# Fitting a nanobody to a mixed surface on CheD

How does a protein grip a surface where oily side chains lie among charges and exposed backbone? That was the problem posed by this site on CheD, a probable chemoreceptor glutamine deamidase from Thermodesulfobacteriota. A binder had to cover the nonpolar parts without stranding polar groups away from water. All the structures and outcomes I describe were computed, and none was measured at the bench.

The target was: MLLAERQSGRGSYFEPEFGTVAVKIVAGECLATADPIAITTVLGSCVSVCLYDIELGVGGMNHFMLPELLQGRSASPCSRACSSNCCARYGSCAMRLLLQQLEQLGSNRSRLAAKVFGAGRVMAMATDIGASNASFALEYLRQEGIPVVASDLGDCCPRKLVFFPRTGKAWVKRMRDLPAARG

The starting nanobody was: QVQLQESGGGLVQPGGSLRLSCAASGYTTDAATMNWVRQAPGEGREWVSGIYVFDGSTYYADSVKGRFTIARDNVKNTLYLLMDSLKSDDTAVYYCARADVDGGSGNPFQYWGQGTQVTVSS

The predicted pose of the binder on its target:
Amino acid sequence: MLLAERQSGRGSYFEPEFGTVAVKIVAGECLATADPIAITTVLGSCVSVCLYDIELGVGGMNHFMLPELLQGRSASPCSRACSSNCCARYGSCAMRLLLQQLEQLGSNRSRLAAKVFGAGRVMAMATDIGASNASFALEYLRQEGIPVVASDLGDCCPRKLVFFPRTGKAWVKRMRDLPAARG
Amino acid sequence: QVQLQESGGGLVQPGGSLRLSCAASGYTTDAATMNWVRQAPGEGREWVSGIYVFDGSTYYADSVKGRFTIARDNVKNTLYLLMDSLKSDDTAVYYCARADVDGGSGNPFQYWGQGTQVTVSS
């Protein structure tokens, strides 16, 4: 399976803050797994959706930068044929990819629960991309019938997220080392 | 429920070697890391090395890479630390510690042994 290939030790590291093995993902990346690891990321105005199966010990996380918007290439949203990291920077593709990976691990939508994080206002107030990302994620999950059981969205600071796919637990640390821009 | 007991500490000269052992008992799962953490006099605790029980992957702090080797005997449920080329800076109490990969509390390690003293001095 695709995740077994990603789990072959490449990209794993020890996360001392939690005493655990972790895989870091960045914007445009997605990982689902049945392995007992953590998935970590750092969020500014981006959003991560964490999904986990309430019966199976599987889950995953994405990290997207923008809602589904029209780009200069065409007047339509990103097509379902697009599977590059560029597409996964958009919420619709990021959600599709994460759901696809979970299905490949034997999960199904009726057993999934979600936790949603990020969407900080880390830029000047002219545009609130974080709010747009948060609204997109929540509406997408509502339309798919996937309950959001926890969230930590908005505010003016970056976040470090640590998600445990087997258990669905998530930890968020607000990062004070990089002062968020406030308006 | 999980109990950890270290042994094998002692006094050695610089350049010497020691092997630490940690006997583990109680309920265990492969969704865990087993670790060595040390504390020098007057210092905070410093993570030294860990082994991921699930797949046997090993991890080392930069300060000990190439000199220390972590290993685990699954049959005896015993964790080892082979320490070579010891320096005076390695003098510390060495603790065996376990972290379950389940998203526990804010502390990285949930189970600790009592520690064993390693002293490197000429």

I numbered each chain sequentially, without an antibody scheme. The target presented Phe14, Val21, Phe164, Lys169 and Trp171 on strands, and Phe18, Pro36 and Ile37 on loops. The nanobody met this surface mainly with its binding loops, CDR1, CDR2 and CDR3. Each mutant was made from the best design so far, which I call the parent sequence.

## 1. F54W and G104L

In the binder, Phe54 of CDR2 rested on the target's Asp35 and Pro36, while Gly104 of CDR3 grazed Trp171. Predicted binding improved, and both swaps entered the parent sequence. Trp54 lay on Pro36, Leu104 brushed Lys169, and the binder's Pro108 gained contact with Glu17. A broader ring may have covered the proline better, though this pair did not separate the two contributions.

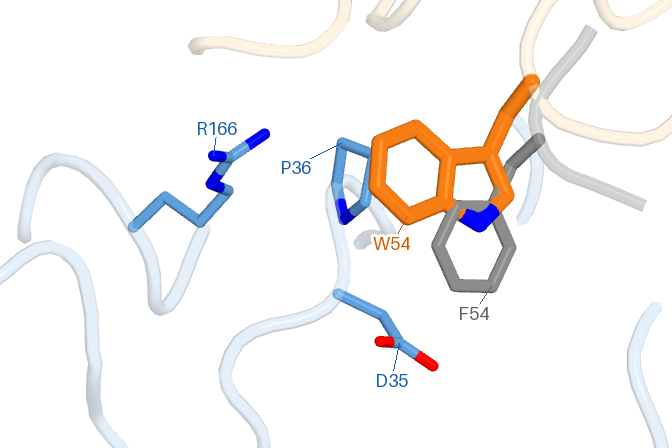
F54W, with the old side chain gray, the new one orange, and target Asp35, Pro36 and Arg166 blue. The close-ups each come from a single predicted structure, whose polar contacts are dashed; some don't hold up in repeat predictions, and the text doesn't count them.

## 2. Y52H and S105G

The binder's Tyr52, in CDR2, touched target Val21 and Ile37 and hydrogen-bonded to the Pro36 backbone. Ser105, in CDR3, skimmed target Trp171. The predicted loss was large, leaving no reliable binding arrangement. Histidine may have been too polar for those neighbours, or glycine may have loosened CDR3.

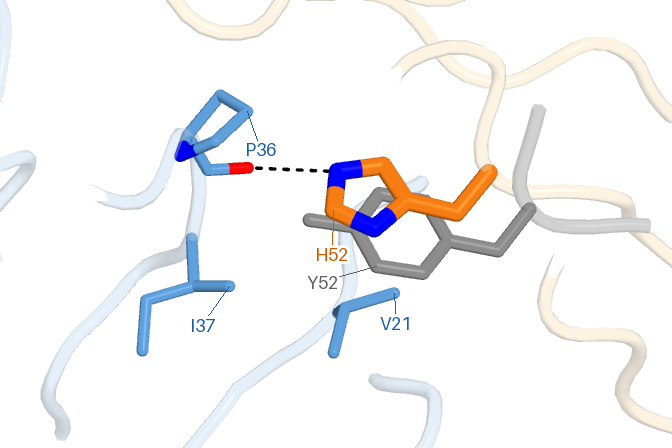
Y52H beside target Val21, Pro36 and Ile37.

## 3. W54F and D102L

Here the binder's Trp54 had covered target Pro36, and Asp102 in CDR3 had made a backbone hydrogen bond to target Thr167. This mutant underperformed badly in silico and could not be placed with confidence. Either the smaller ring or the exchange of a charge for a greasy side chain could have been responsible.

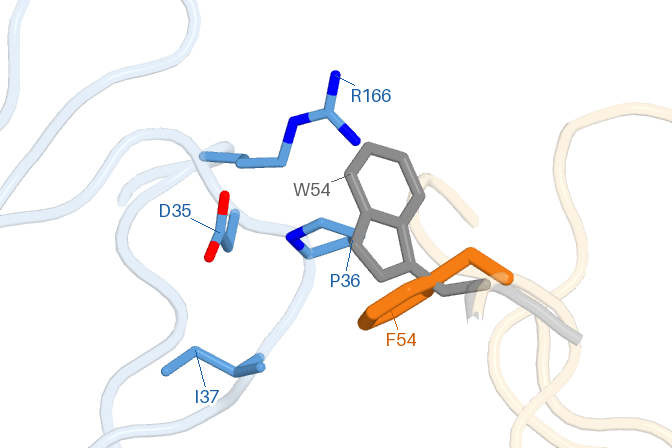
W54F near target Asp35, Pro36, Ile37 and Arg166.

## 4. V101P

Val101, in the binder's CDR3, nestled among the target's Pro36, Ile37 and Phe164. With proline there, the modelled interface deteriorated sharply, and no dependable contacts emerged. Proline restricts the backbone and lacks an amide hydrogen, so it probably distorted the loop at this nonpolar patch.

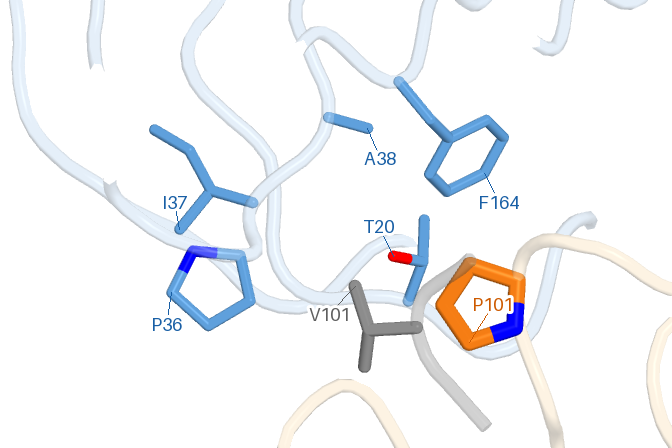
V101P among target Thr20, Pro36, Ile37, Ala38 and Phe164.

## 5. G106A and F109R

Further along CDR3, Gly106 lightly touched target Trp171, and Phe109 lay over target Gly19. Predicted binding was greatly reduced, and the nanobody's position became uncertain. A glycine lets a flat ring approach the backbone closely, a role that charged arginine may have filled poorly, although the alanine could also have contributed.

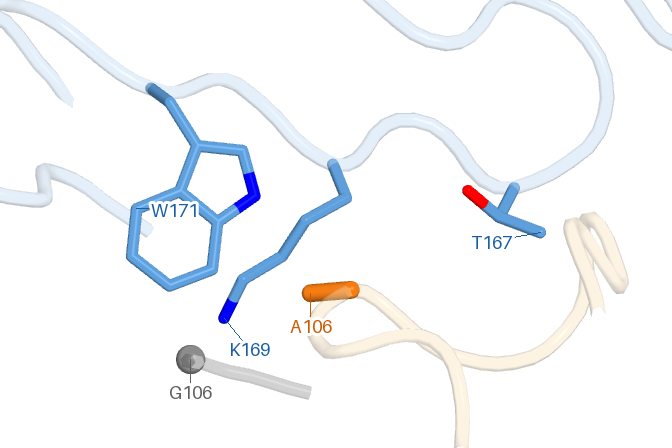
G106A with target Thr167, Lys169 and Trp171.

## 6. P108F and F109Y

These CDR3 neighbours covered one stretch of the target, Pro108 against Glu17 and Phe18, and Phe109 against Gly19. The swaps were expected to hurt severely, and gave no convincing complex. Losing proline's rigidity, adding bulk and burying a hydroxyl were all possible costs.

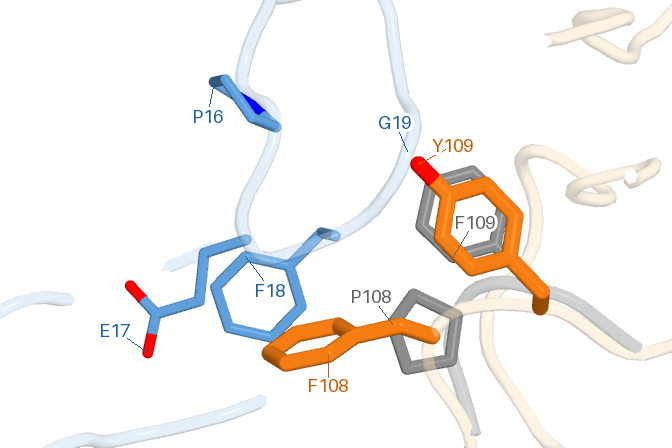
P108F and F109Y alongside target Pro16, Glu17, Phe18 and Gly19.

## 7. V101I

This swap added just one methylene where the binder's Val101 met target Pro36, Ile37 and Phe164. It brought a large predicted loss, with no trustworthy placement. Isoleucine shares valine's branching and oily character, so I inferred that there was little spare room here.

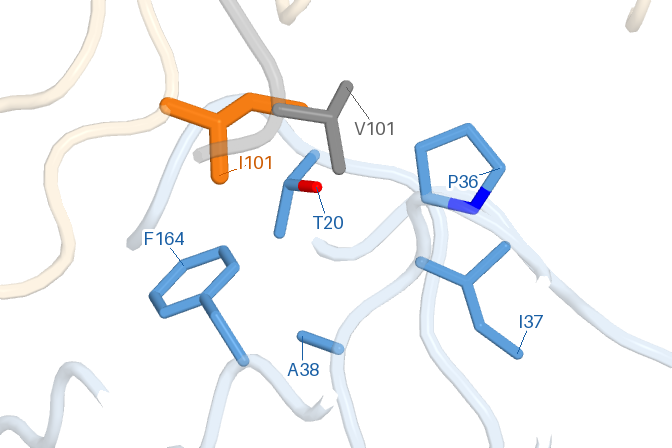
V101I among target Thr20, Pro36, Ile37, Ala38 and Phe164.

## 8. T33E and V101I

Thr33, in CDR1, touched target Phe14 and hydrogen-bonded to the Gly19 backbone, while the binder's Val101 occupied its nonpolar patch. The mutant fell far below the parent sequence in silico, without a settled orientation. Since V101I had done that alone, I learned little about the glutamate.

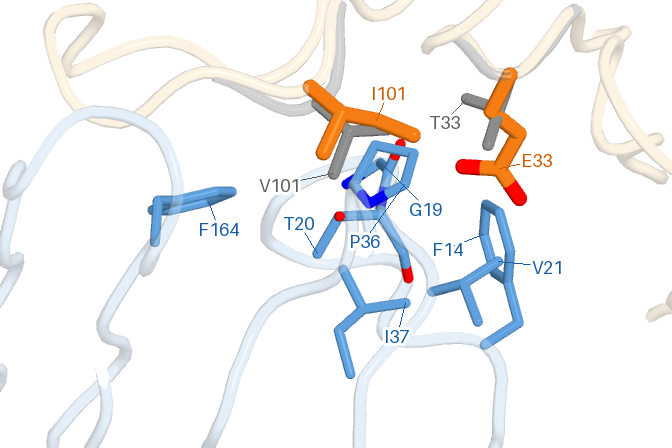
V101I and T33E with target Phe14, Gly19, Thr20, Val21, Pro36, Ile37 and Phe164.

## 9. Y59G and G103A

Tyr59 of CDR2 spread across the target's Tyr13, Phe14 and Val21, and Gly103 of CDR3 made a backbone hydrogen bond to target Trp171. Predicted binding dropped steeply, and the contacts could no longer be assigned. Removing the ring probably sacrificed substantial packing, while alanine may have strained the loop.

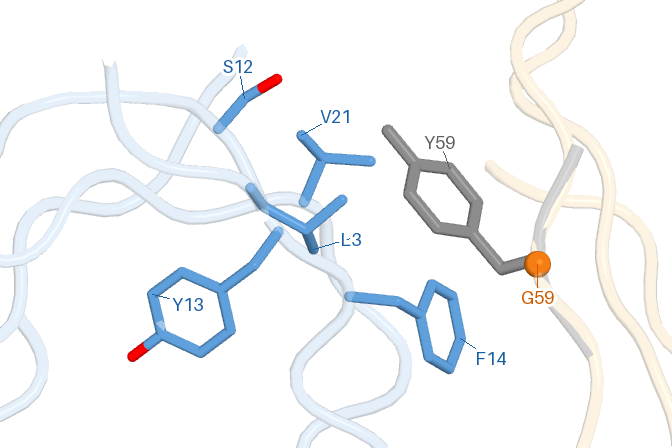
Y59G near target Leu3, Ser12, Tyr13, Phe14 and Val21.

## 10. Y52L and W54F

Both swaps fell in CDR2, where Tyr52 met target Val21, Ile37 and the Pro36 backbone, and Trp54 leaned on that same proline. The result was a heavy predicted loss, with no credible docking. Shrinking these residues may have uncovered the target loop, but this mutant alone could not tell me which swap mattered.

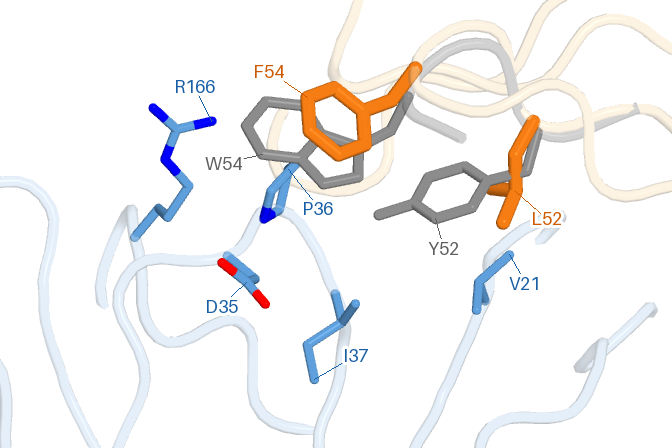
Y52L and W54F beside target Val21, Asp35, Pro36, Ile37 and Arg166.

## 11. T33Y and G106Q

The binder's Thr33 sat against target Phe14 and bonded to the Gly19 backbone, while its Gly106 just reached target Trp171. The modelled interface deteriorated greatly, and its geometry was unresolved. Tyrosine may have been too large to reproduce threonine's close hydrogen bond, though glutamine could also have disturbed CDR3.

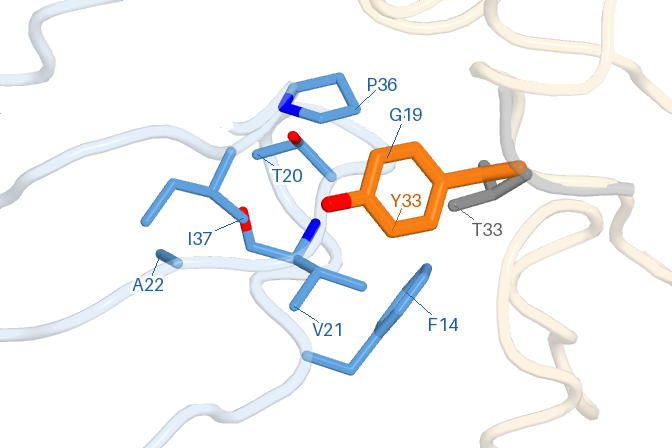
T33Y with target Phe14, Gly19, Thr20, Val21, Ala22, Pro36 and Ile37.

## 12. A99L and P108S

In CDR3, Ala99 lay close to target Gly19, and Pro108 rested on target Glu17 and Phe18. This pair underperformed by a wide margin in silico, yielding no firm binding mode. Leucine may have crowded a close approach, and serine may have relaxed a useful bend.

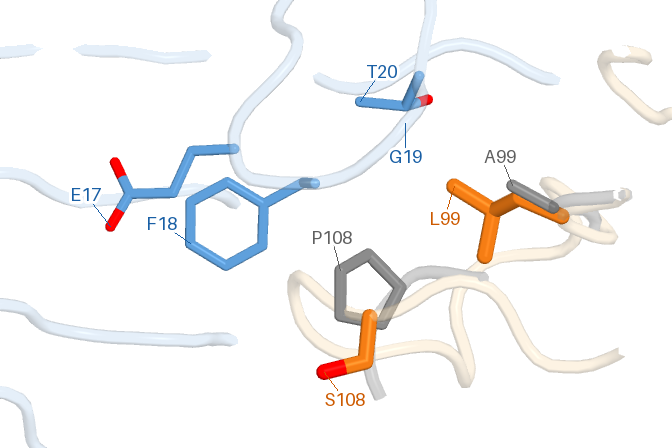
P108S and A99L around target Glu17, Phe18, Gly19 and Thr20.

## 13. G103W and F109Q

The binder's Gly103 had made its backbone hydrogen bond to target Trp171, and Phe109 had covered target Gly19. Predicted binding was much reduced, with no reliable complex to inspect. Tryptophan might not have fitted the loop, while glutamine offered a polar group in place of a flat nonpolar face.

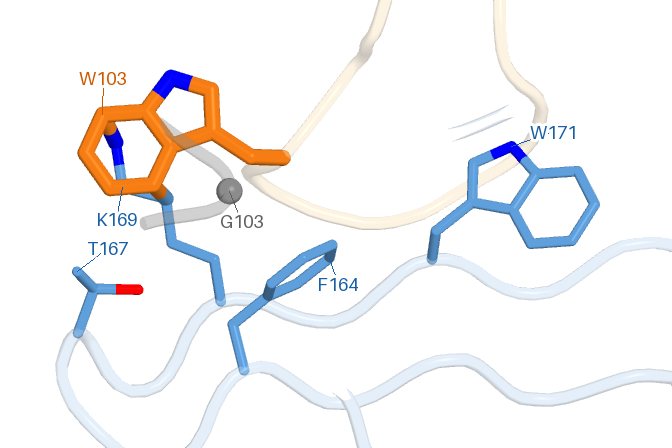
G103W near target Phe164, Thr167, Lys169 and Trp171.

## 14. N35W

Asn35, in the binder's CDR1, made only glancing contact with target Phe14. Tryptophan there was expected to hurt greatly, and the nanobody found no clear seat. A light contact need not mean an empty cavity, and the bulky ring probably lacked room.

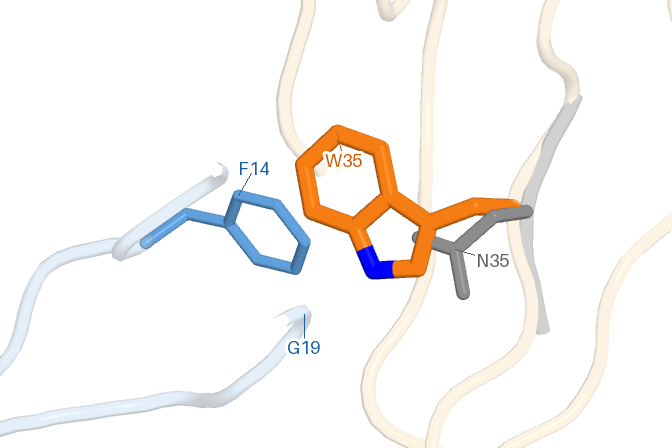
N35W beside target Phe14 and Gly19.

## 15. L104Y

The parent sequence still carried Leu104 in CDR3, only brushing target Lys169. Tyrosine produced a large predicted gain and was carried forward. Tyr104 settled against the target's Phe18 and Phe164 and made a backbone hydrogen bond to Lys169. The binder's Asp102 traded its backbone hydrogen bond to Thr167 for packing, and Gly103 lost its bond to Trp171. Giving this loosely engaged position real partners apparently outweighed those losses.

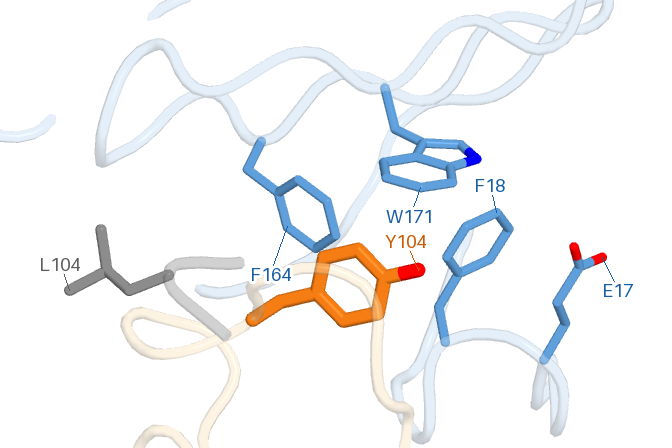
L104Y with target Glu17, Phe18, Phe164 and Trp171.

## 16. Y52L and Y104D

The binder's Tyr52 contacted target Val21, Pro36 and Ile37 and bonded to the Pro36 backbone. Its Tyr104 held the contacts with Phe18, Phe164 and Lys169 that I just described. The mutant outperformed the parent sequence in silico and replaced it.

The nanobody shifted, with Leu52 against target Phe14 and Val21, and Asp104 in a salt bridge with Lys169. Binder residues Ala31, Thr33 and Trp54 gained contacts with Arg166, Thr20 and Ile37, respectively, while Tyr59, Val101 and Asp102 lost packing against Tyr13, Ile37 and Thr167. Charge pairing and a rearranged nonpolar fit may together have repaid the loss of both rings, but neither swap was tested alone.

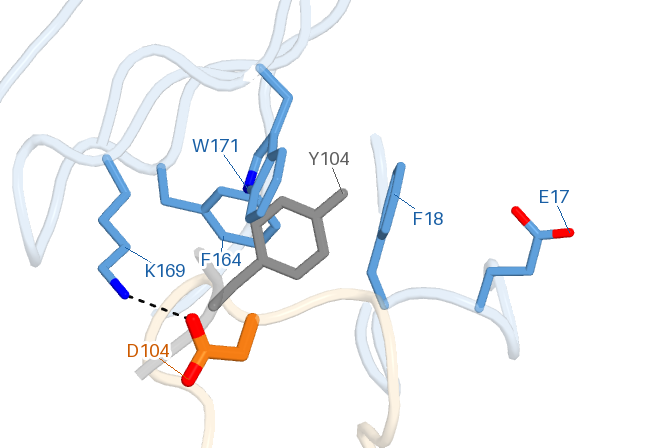
Y104D near target Glu17, Phe18, Phe164, Lys169 and Trp171.

## 17. W54F

The binder's Trp54 now spanned target Pro36 and Ile37. With phenylalanine, predicted binding fell sharply. The smaller ring lay on Asp35 and Pro36, and the nanobody moved. Its Tyr59 gained contact with Tyr13 and a hydrogen bond to Ser12, but Ala31, Thr33 and framework Trp47 lost their contacts with target Arg166, Thr20 and Pro16. Tryptophan's breadth probably helped seat the whole interface, which suggested that W54F had also contributed to the losses in mutants 3 and 10.

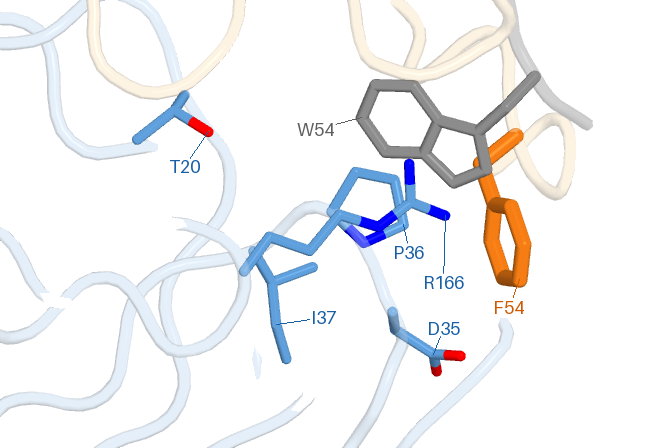
W54F with target Thr20, Asp35, Pro36, Ile37 and Arg166.

## 18. T58Q and F109R

Thr58 of CDR2 grazed Gln7 on a target helix, and Phe109 of CDR3 still covered target Gly19. The modelled interface deteriorated severely. The nanobody adopted a different orientation, in which neither new residue kept a consistent target contact. I suspected the missing phenyl ring, although the glutamine could not be excluded.

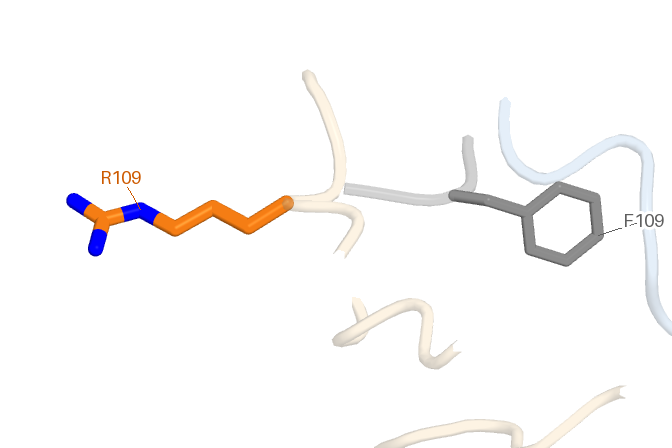
F109R, with no target residue near enough to be drawn.

## What this target wanted from a binder

The best design was mutant 16, which differed from the start by Y52L, F54W and G104D. Its predicted binding was far better than the starting nanobody's, and its interface was modelled with confidence.

Its sequence was: QVQLQESGGGLVQPGGSLRLSCAASGYTTDAATMNWVRQAPGEGREWVSGILVWDGSTYYADSVKGRFTIARDNVKNTLYLLMDSLKSDDTAVYYCARADVDGDSGNPFQYWGQGTQVTVSS

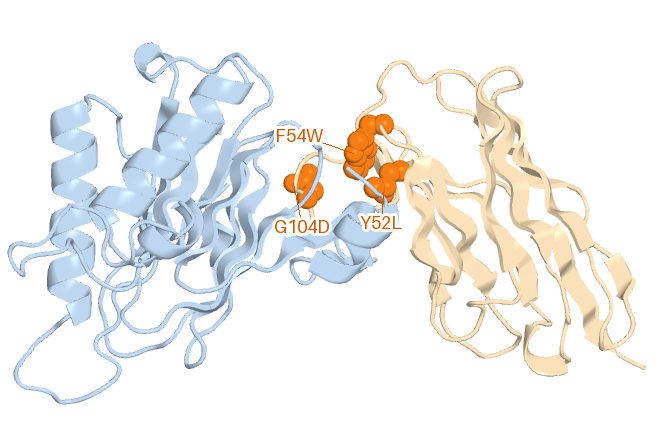
The final complex, with the target pale blue, the binder pale orange, and side chains that differ from the start as orange spheres.

So what did the predictions favor? The clearest lessons came from single swaps. Binder position 54 preferred broad tryptophan to phenylalanine over target Pro36 and Ile37. Position 101 preferred compact valine, finally set against Thr20, Pro36 and Phe164, to either isoleucine or proline. Position 104 did best with a definite partner, whether as tyrosine against the target's aromatic rings or, alongside Leu52, as aspartate paired with Lys169.

Around these, the favored design covered target Phe14 and Val21 with Leu52 and Tyr59, while Trp47 met Phe14 and Pro16. It approached target Gly19 with small Ala99, flat Phe109 and a hydrogen bond from Thr33, and laid Pro108 against Glu17 and Phe18. In the final model, the binder's Asp102 and Gly103 again made backbone hydrogen bonds to Thr167 and Trp171. These preferences were less certain, because the positions were changed only in pairs or not at all.

The predictions argued against bulk at binder position 35, and every mutant that replaced Phe109 fared poorly, though always with a second swap. Overall, they favored closely sized nonpolar side chains on the oily patches, backbone hydrogen bonds along CDR3, and a complementary charge within reach of the target's lysine.